Mutating a minibinder against a Calditrichota DUF86 protein

The target was a DUF86 domain-containing protein from a Calditrichota bacterium.

Target sequence: MMRPLNDRHRIEMMLEMIQQIESYAYYGYFQDFSIDKTMVLAMLKRLEIIGEAAHWLSPELKSAHTQIDWENIAGLRHSLVDEYHEINAKTIWREMTRNMPSLKTKLEKILSELPDEPSGTSTEV

Starting binder: SSSSSSSSSSSSSSSSSRRRRRRRLEPLLAANFAVLRTIDDLVEELIDAGDDDEKRAKKDQISKLLKIADIFTDLAYDLDDEDDDDV

In silico complex, binder last:
């Protein structure tokens, strides 16, 4: 039996990672975030992995959902770190608090529009 | 780049290559996801920590895990470069 990582699973991974970002942002403040370098790096890494998951989504799914700027999401790593490898906590915070909630809503809509397990694909934990 | 674009029609070879790269990608994404879950657990323990020495130890563990995630991300990025080959 072959189980390649499919678009549904990757979107579910992205949603889980966004949910963790929202948990940090909801209970935190930028001032506390900006001085906690460990948390800034943790959130940056999460955003980078969200971008890598989006990059590997199928071309068919991406072309069907142009309301999402897939190239912008896939390029988050480059937009969040300048050419001197300096990390901009303010830019990361804006991604976390503004763009990720909007992306979450759009990804949830995509999941609701995907065919319900047409091949008997059960999501096993 | 003359006539290079005409060779892009070898779809059966291309399909096989994408499948091999996809198989190499799956473990890297899974590893990074597992690292992030471990970091999330450590953050919960950090919040519950009662003294500053324990808090510093948890932050050190998180920092080391972030370096490991960078390795997996860099490897996945190398696969991405293969897809971006325009030459």
């Amino acid at each position: 039996m072959m189980r390649p990582l499919n678009d549904r699973h990757r979107i579910e991974m992205m949603l889980e990672m966004i949910q963790q970002i929202e948990s940090y942002a909801y209970y935190g403040y930028f001032q506390d975030f900006s001085i906690d370098k460990t948390m800034v790096l943790a959130m940056l890494k999460r955003l980078e992995i969200i971008g890598e998951a989006a990059h590997w989504l199928s071309p068919e799914l991406k072309s069907a959902h142009t309301q999402i700027d897939w190239e912008n999401i896939a390029g988050l790593r480059h937009s969040l770190v300048d050419e001197y490898h300096e990390i901009n906590a303010k830019t990361i915070w804006r991604e976390m608090t503004r763009n990720m909630p909007s992306l979450k809503t759009k990804l949830e809509k995509i999941l609701s529009e995907l065919p319900d397990e047409p091949s008997g694909t059960s999501t096993e934990v | 780049s003359s006539s290079s674009s005409s060779s892009s029609s070898s779809s059966s070879s291309s399909s096989s290559s994408r499948r091999r790269r996809r198989r190499r990608l799956e473990p890297l994404l899974a590893a990074n996801f597992a690292v992030l879950r471990t970091i999330d657990d450590l953050v919960e323990e950090l919040i519950d920590a009662g003294d500053d020495d324990e808090k510093r130890a948890k932050k050190d563990q998180i920092s080391k895990l972030l370096k490991i995630a960078d390795i997996f991300t860099d490897l996945a990025y190398d696969l991405d470069d293969e897809d971006d080959d325009d030459v």

All structures, and all verdicts on whether a mutation strengthened, weakened or preserved binding, were computed rather than measured.

The first variant, Lys59Arg, was predicted to boost binding. The starting binder could not be placed reliably on the target, whereas this one settled with Arg59, in its second helix, forming a salt bridge to the target's Asp36. Since lysine is also positive, arginine's broader hydrogen-bonding group may have made the difference. This became the current lead.

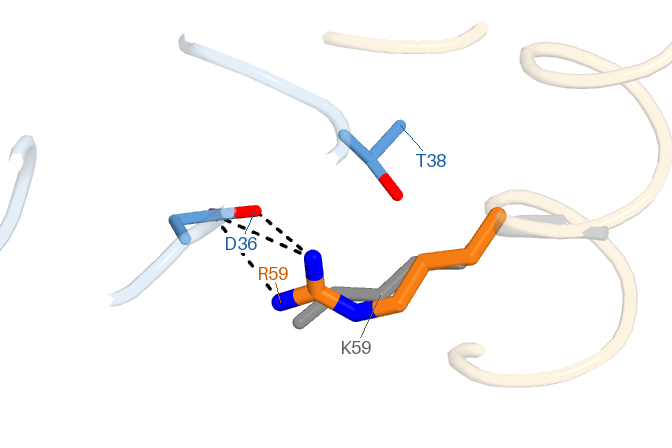
Lys59Arg near target Asp36 and Thr38, with the old side chain gray, the new one orange and target residues blue. The close-ups each come from a single predicted structure, whose polar contacts are dashed; a bond that most other predictions lack is treated as absent in the text.

Asp80Glu, later in that helix, was predicted to be neutral. Asp80 had rested against target His55 and Trp56 and hydrogen-bonded to the histidine, while the longer glutamate held no lasting contact. The binder shifted, making and breaking contacts elsewhere in a way that may have evened out, and the current lead stayed.

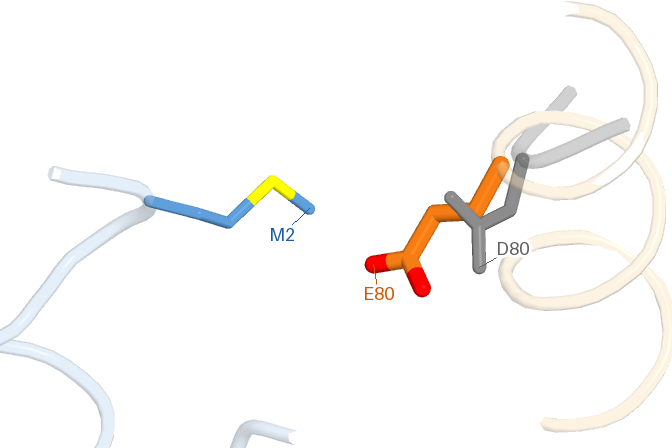
Asp80Glu with target Met2, the old binder superimposed on the new pose.

Asn32Leu with Ser63Thr was expected to reduce affinity. In the first helix, Asn32 had lain against target Ile49, and in the second, Ser63 had grazed target Thr38. The variant had no dependable binding geometry, so contacts could not show which mutation hurt. Both were dropped.

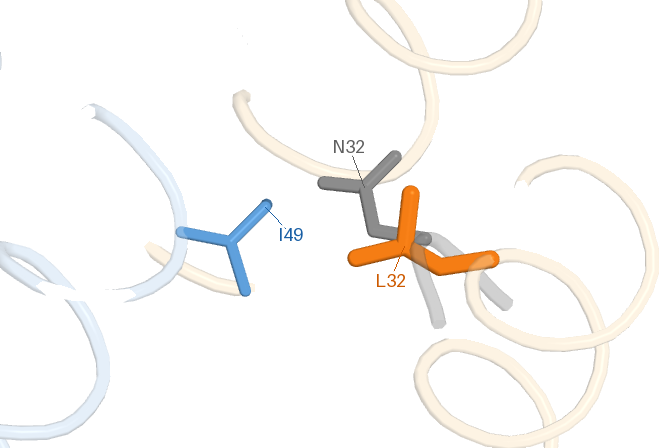
Asn32Leu beside target Ile49.

Glu26Phe, in the first helix, was predicted to be strongly deleterious and was discarded. Glu26 had touched target Leu5, but with phenylalanine there the binder lost its defined placement. Despite that hydrophobic neighbor, the site may have had no room for a rigid ring, or may have needed a polar group.

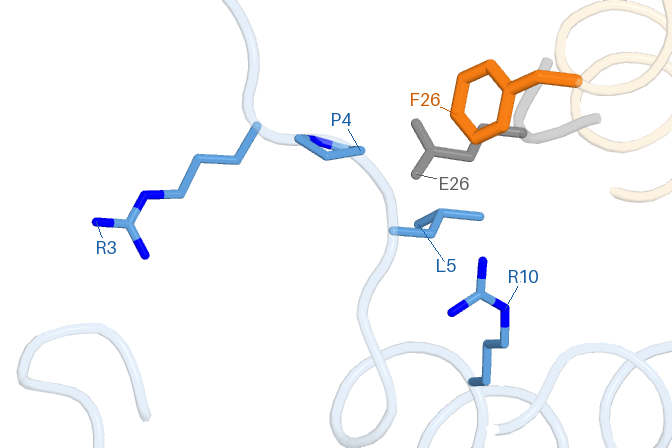
Glu26Phe with target Arg3, Pro4, Leu5 and Arg10.

For Val43Phe, also in the first helix, the predicted effect was positive. Valine had reached only target Met39, while the ring also covered Thr38 and Ala42. It probably buried more of this largely nonpolar stretch of target helix, and it joined the current lead.

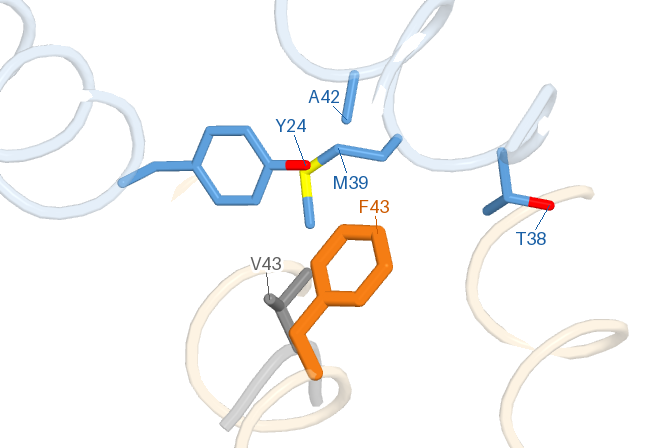
Val43Phe with target Tyr24, Thr38, Met39 and Ala42.

The variant combining Asn32Trp and Ala69Gly was expected to be a much weaker binder and was not kept. Asn32 had sat against target Ile49, and Ala69, in the second helix, against target Lys45. Afterward no convincing complex emerged. Tryptophan may have crowded the interface, and glycine tends to loosen helices, but their effects could not be separated.

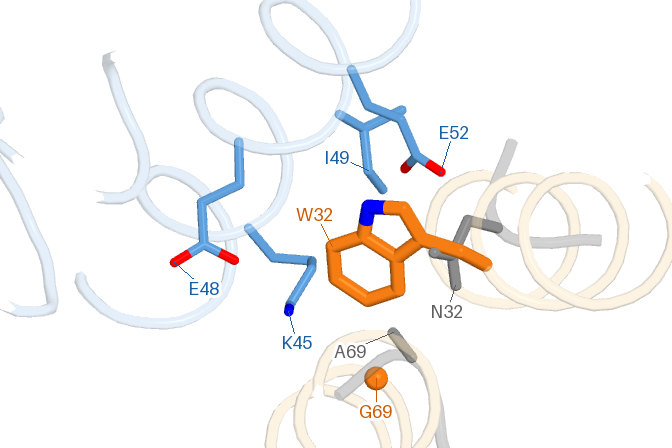
Asn32Trp and Ala69Gly overlaid on the earlier pose, with target Lys45, Glu48, Ile49 and Glu52.

Together, Leu36Met and Tyr77His were expected to enhance affinity, and both were carried forward. Met36, in the first helix, kept leucine's target partners Met17, Lys45, Arg46 and Ile49. In the second helix, His77 gave up tyrosine's contact with target Arg77. Binder Glu26 picked up target Leu5, and binder Phe33 left target Ile49. Flexible methionine may have fitted better, but the contacts did not clearly explain the gain.

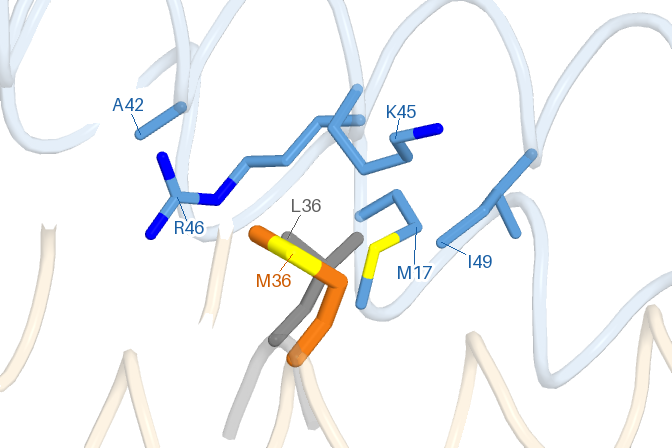
Leu36Met among target Met17, Ala42, Lys45, Arg46 and Ile49.

Glu26Asp with Phe43Asn was predicted to diminish binding, so the current lead stood. Asp26 kept glutamate's salt bridge to target Arg10 and its contact with Leu5, traded Trp56 for Pro4, and added a hydrogen bond to the Leu5 backbone. Phe43 had been covering target Met39, Ala42 and Arg46, of which the small, polar asparagine retained only Met39. Losing the ring seemed the likelier cause, though it was not tested alone.

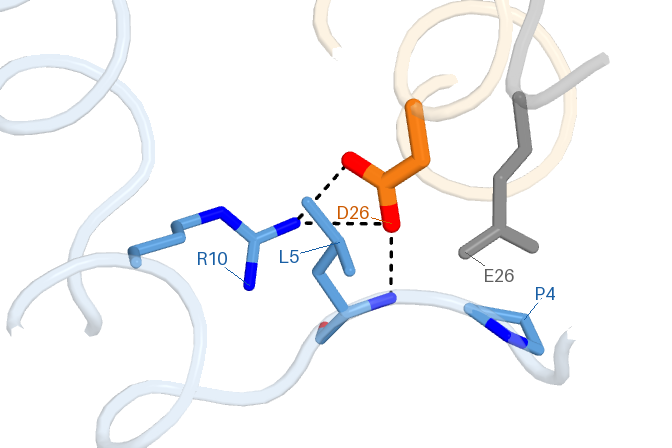
Glu26Asp with target Pro4, Leu5 and Arg10, the old binder superimposed on the new pose.

The predicted effect of Ile62Thr plus Ser63Trp, in the second helix, was strongly negative, and neither was retained. Position 62 still touched target Thr38, while Trp63 spread over target Lys37, Thr38 and Leu41, which serine had hardly engaged. The contacts did not account for the drop, a reminder that touching more of a target need not mean a better fit.

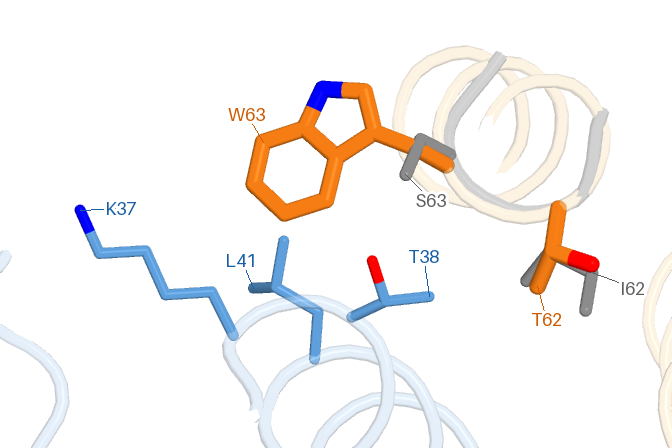
Ser63Trp and Ile62Thr with target Lys37, Thr38 and Leu41.

Ile71Glu was expected to leave affinity about the same and was not adopted. Neither side chain at this second-helix position engaged the target steadily, which probably explains why a new charge mattered so little.

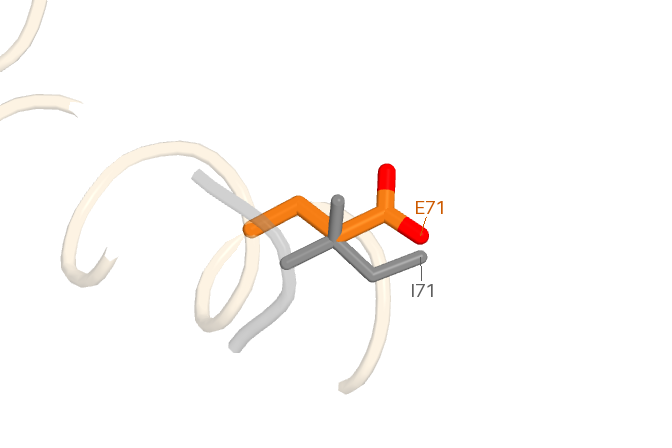
Ile71Glu, with no target residue close enough to draw.

Ser7Glu with Phe33Val was predicted to be beneficial and became the current lead. Position 7, in a loop, had no stable target contact before or after. In the first helix, Val33 kept the ring's contacts with target Met13 and Met17 but not Glu16. The binder shifted, bringing its Met36 onto target Ala42 and its Glu26 off target Leu5. The smaller side chain may have let the helix reseat, although the added charge could also have contributed.

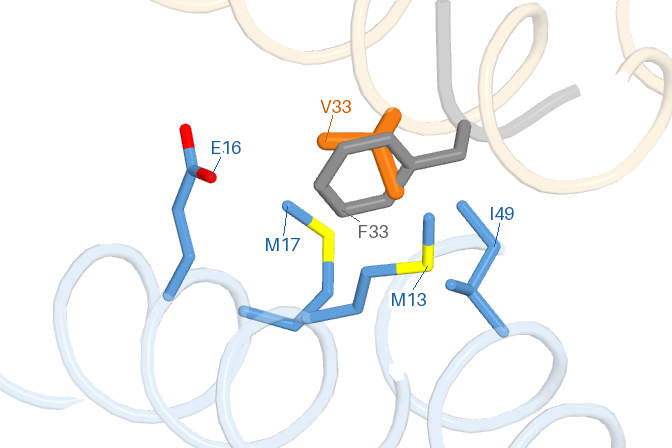
Phe33Val with target Met13, Glu16, Met17 and Ile49.

Pairing Glu26Thr with Thr73Ser was predicted to be neutral, leaving the current lead in place. Glu26 had only brushed target Asn6 and His9, whereas threonine touched Leu5 and hydrogen-bonded to Arg10. In the second helix, Ser73 kept the hydrogen bond to target Lys45 but lost that to Glu52. The gain and loss may have cancelled.

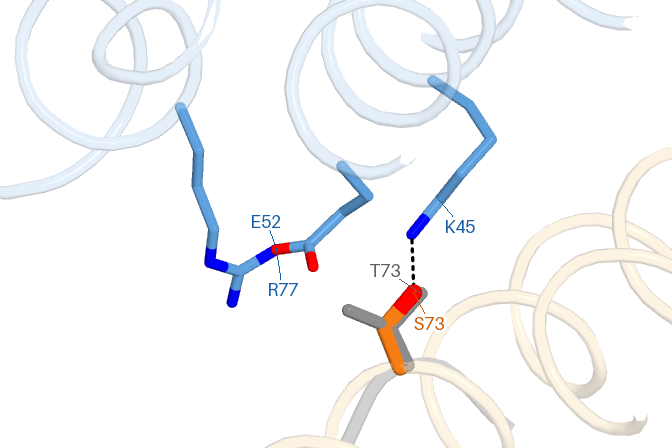
Thr73Ser with target Lys45, Glu52 and Arg77.

The variant carrying Glu26Asp, Ala30Ile and Asp80Glu was expected to be a stronger binder. Asp26 formed a salt bridge to target Arg10, leaned on Leu5 and hydrogen-bonded to its backbone. A helical turn away, Ala30 had scarcely reached target Met13, but isoleucine nestled against Met2, Leu5 and Met13, a natural match for a hydrophobic side chain. Glu80 stayed on target Trp56 and gained a salt bridge to Arg77, though it approached the like-charged Glu52.

Elsewhere, binder Arg18 engaged target Trp56 and the Leu57 backbone, binder Pro27 met target Met2, and binder Met36 left target Ile49. All three mutations entered the current lead, with no way to credit one alone.

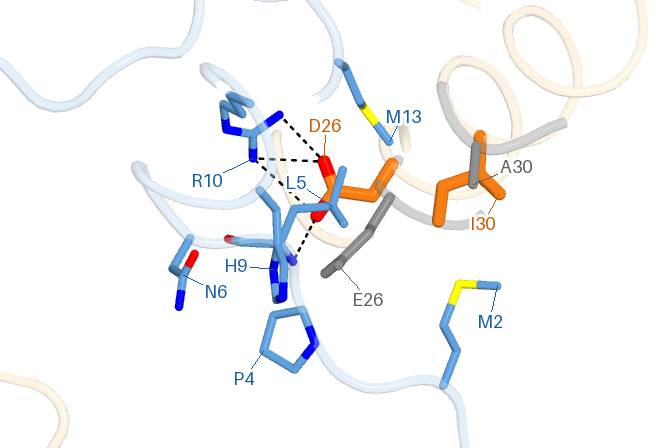
Glu26Asp and Ala30Ile with target residues including Met2, Leu5, Arg10 and Met13.

Ser14Lys with Asp40Thr, both in the first helix, had little predicted effect and was set aside. Position 14 remained off the interface. Asp40 had touched target Gln20 and formed a salt bridge with Arg46, and threonine hydrogen-bonded to both, perhaps an even trade. Binder Pro27 slipped off target Met2.

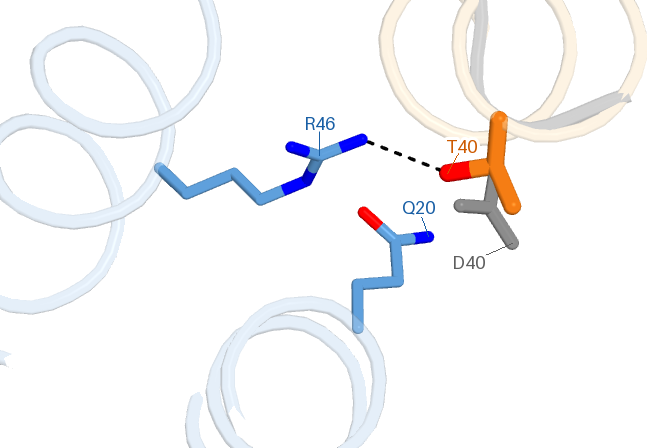
Asp40Thr, from the paired variant, with target Gln20 and Arg46.

Asp40Thr alone was also predicted to be neutral and was not kept. It again hydrogen-bonded to target Gln20 and Arg46, this time staying packed against the glutamine. Apparently the negative charge was dispensable.

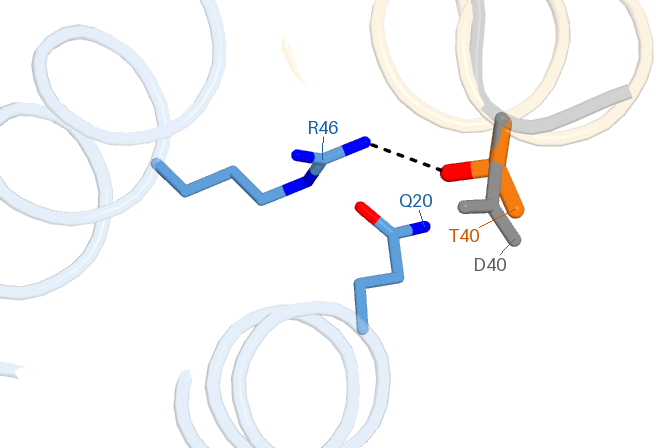
Asp40Thr with target Gln20 and Arg46.

Arg21Thr and Leu25Ile, in the first helix, were jointly predicted to boost binding and were carried forward. Both original residues had lain against target Trp56. Ile25 still did, while Thr21 only skimmed it. Binder Arg18 exchanged its hydrogen bond to the target's Leu57 backbone for one to His55 and moved clear of the target's Lys62. Reduced repulsion between positive charges may have helped, but neither mutation was tested separately.

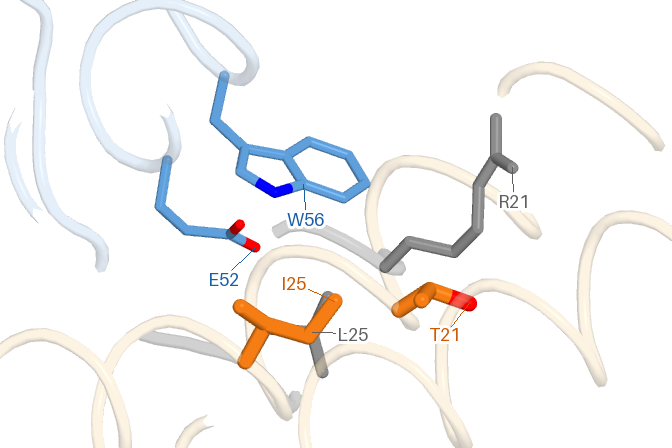
Leu25Ile and Arg21Thr with target Glu52 and Trp56.

Arg18Val was expected to preserve affinity, and the current lead stayed. Valine at this first-helix position lost the hydrogen bond to target His55 and most of the contact with Trp56, suggesting that arginine's interactions were worth little overall.

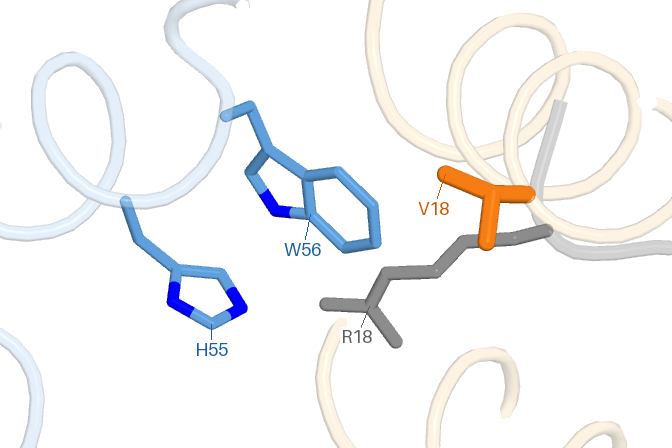
Arg18Val with target His55 and Trp56.

For Ile39Ala, the predicted effect was negligible, and it was not adopted. This first-helix isoleucine had barely reached target Ala42 and Arg46, so alanine, which made no lasting contact, probably had little to lose. Binder Leu66 also came off target Lys45 without evident cost.

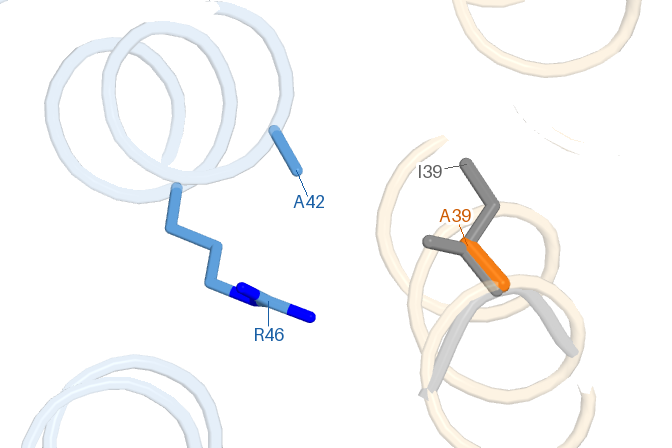
Ile39Ala with target Ala42 and Arg46.

Asp40Gln was predicted to be neutral and was left out. Glutamine stayed against target Gln20 and replaced the salt bridge with hydrogen bonds to target Ser23 and Arg46. As with threonine, an uncharged polar group seemed sufficient.

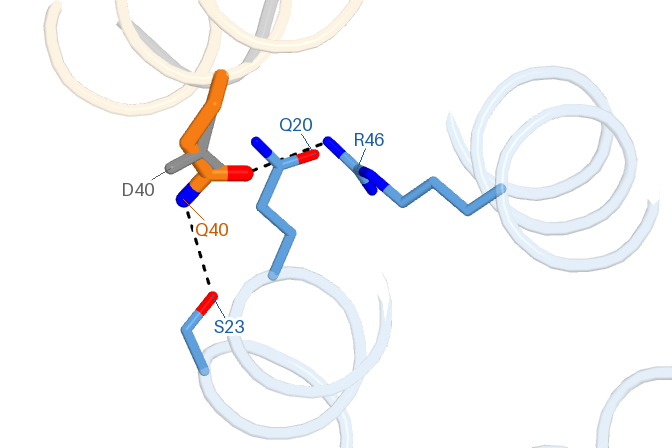
Asp40Gln with target Gln20, Ser23 and Arg46.

The best design overall, expected to bind far more strongly than the start, carried Ser7Glu, Arg21Thr, Leu25Ile, Glu26Asp, Ala30Ile, Phe33Val, Leu36Met, Val43Phe, Lys59Arg, Tyr77His and Asp80Glu.

Final binder: SSSSSSESSSSSSSSSSRRRTRRRIDPLLIANVAVMRTIDDLFEELIDAGDDDEKRAKRDQISKLLKIADIFTDLAHDLEDEDDDDV

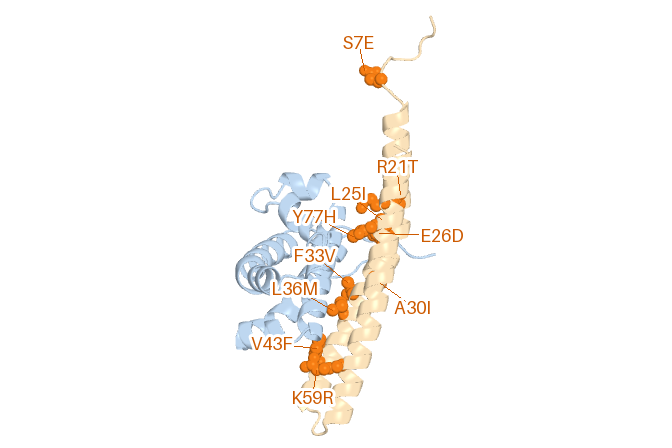
The final complex, with the target pale blue, the binder pale orange and side chains that differ from the start as orange spheres.

Against this target, the predictions favored a hydrophobic stripe along the binder's first helix: Ile25 on target Trp56, Leu29 and Val33 on target Met13, Ile30 among target Met2, Leu5 and Met13, and Met36 between target Met17 and Ile49. An aromatic ring at binder position 43, over target Thr38, Met39 and Ala42, was supported by a single-mutation variant, as was arginine at 59 opposite target Asp36.

Around that stripe they favored polar partners. Binder Asp26 paired with target Arg10, Arg37 with target Glu16, Asp70 and Thr73 with target Lys45, His77 with target Glu52, and Glu80 with target Arg77, though their individual worth was not established. Binder position 40 accepted aspartate, threonine or glutamine, and positions 18, 39 and 71 tolerated the substitutions tried.

The clearest thing to avoid in the binder was phenylalanine at 26. Replacing Asn32, enlarging Ser63, or introducing Asn43, Thr62 or Gly69 was also disfavored by the predictions, with the caution that each was seen only alongside another mutation.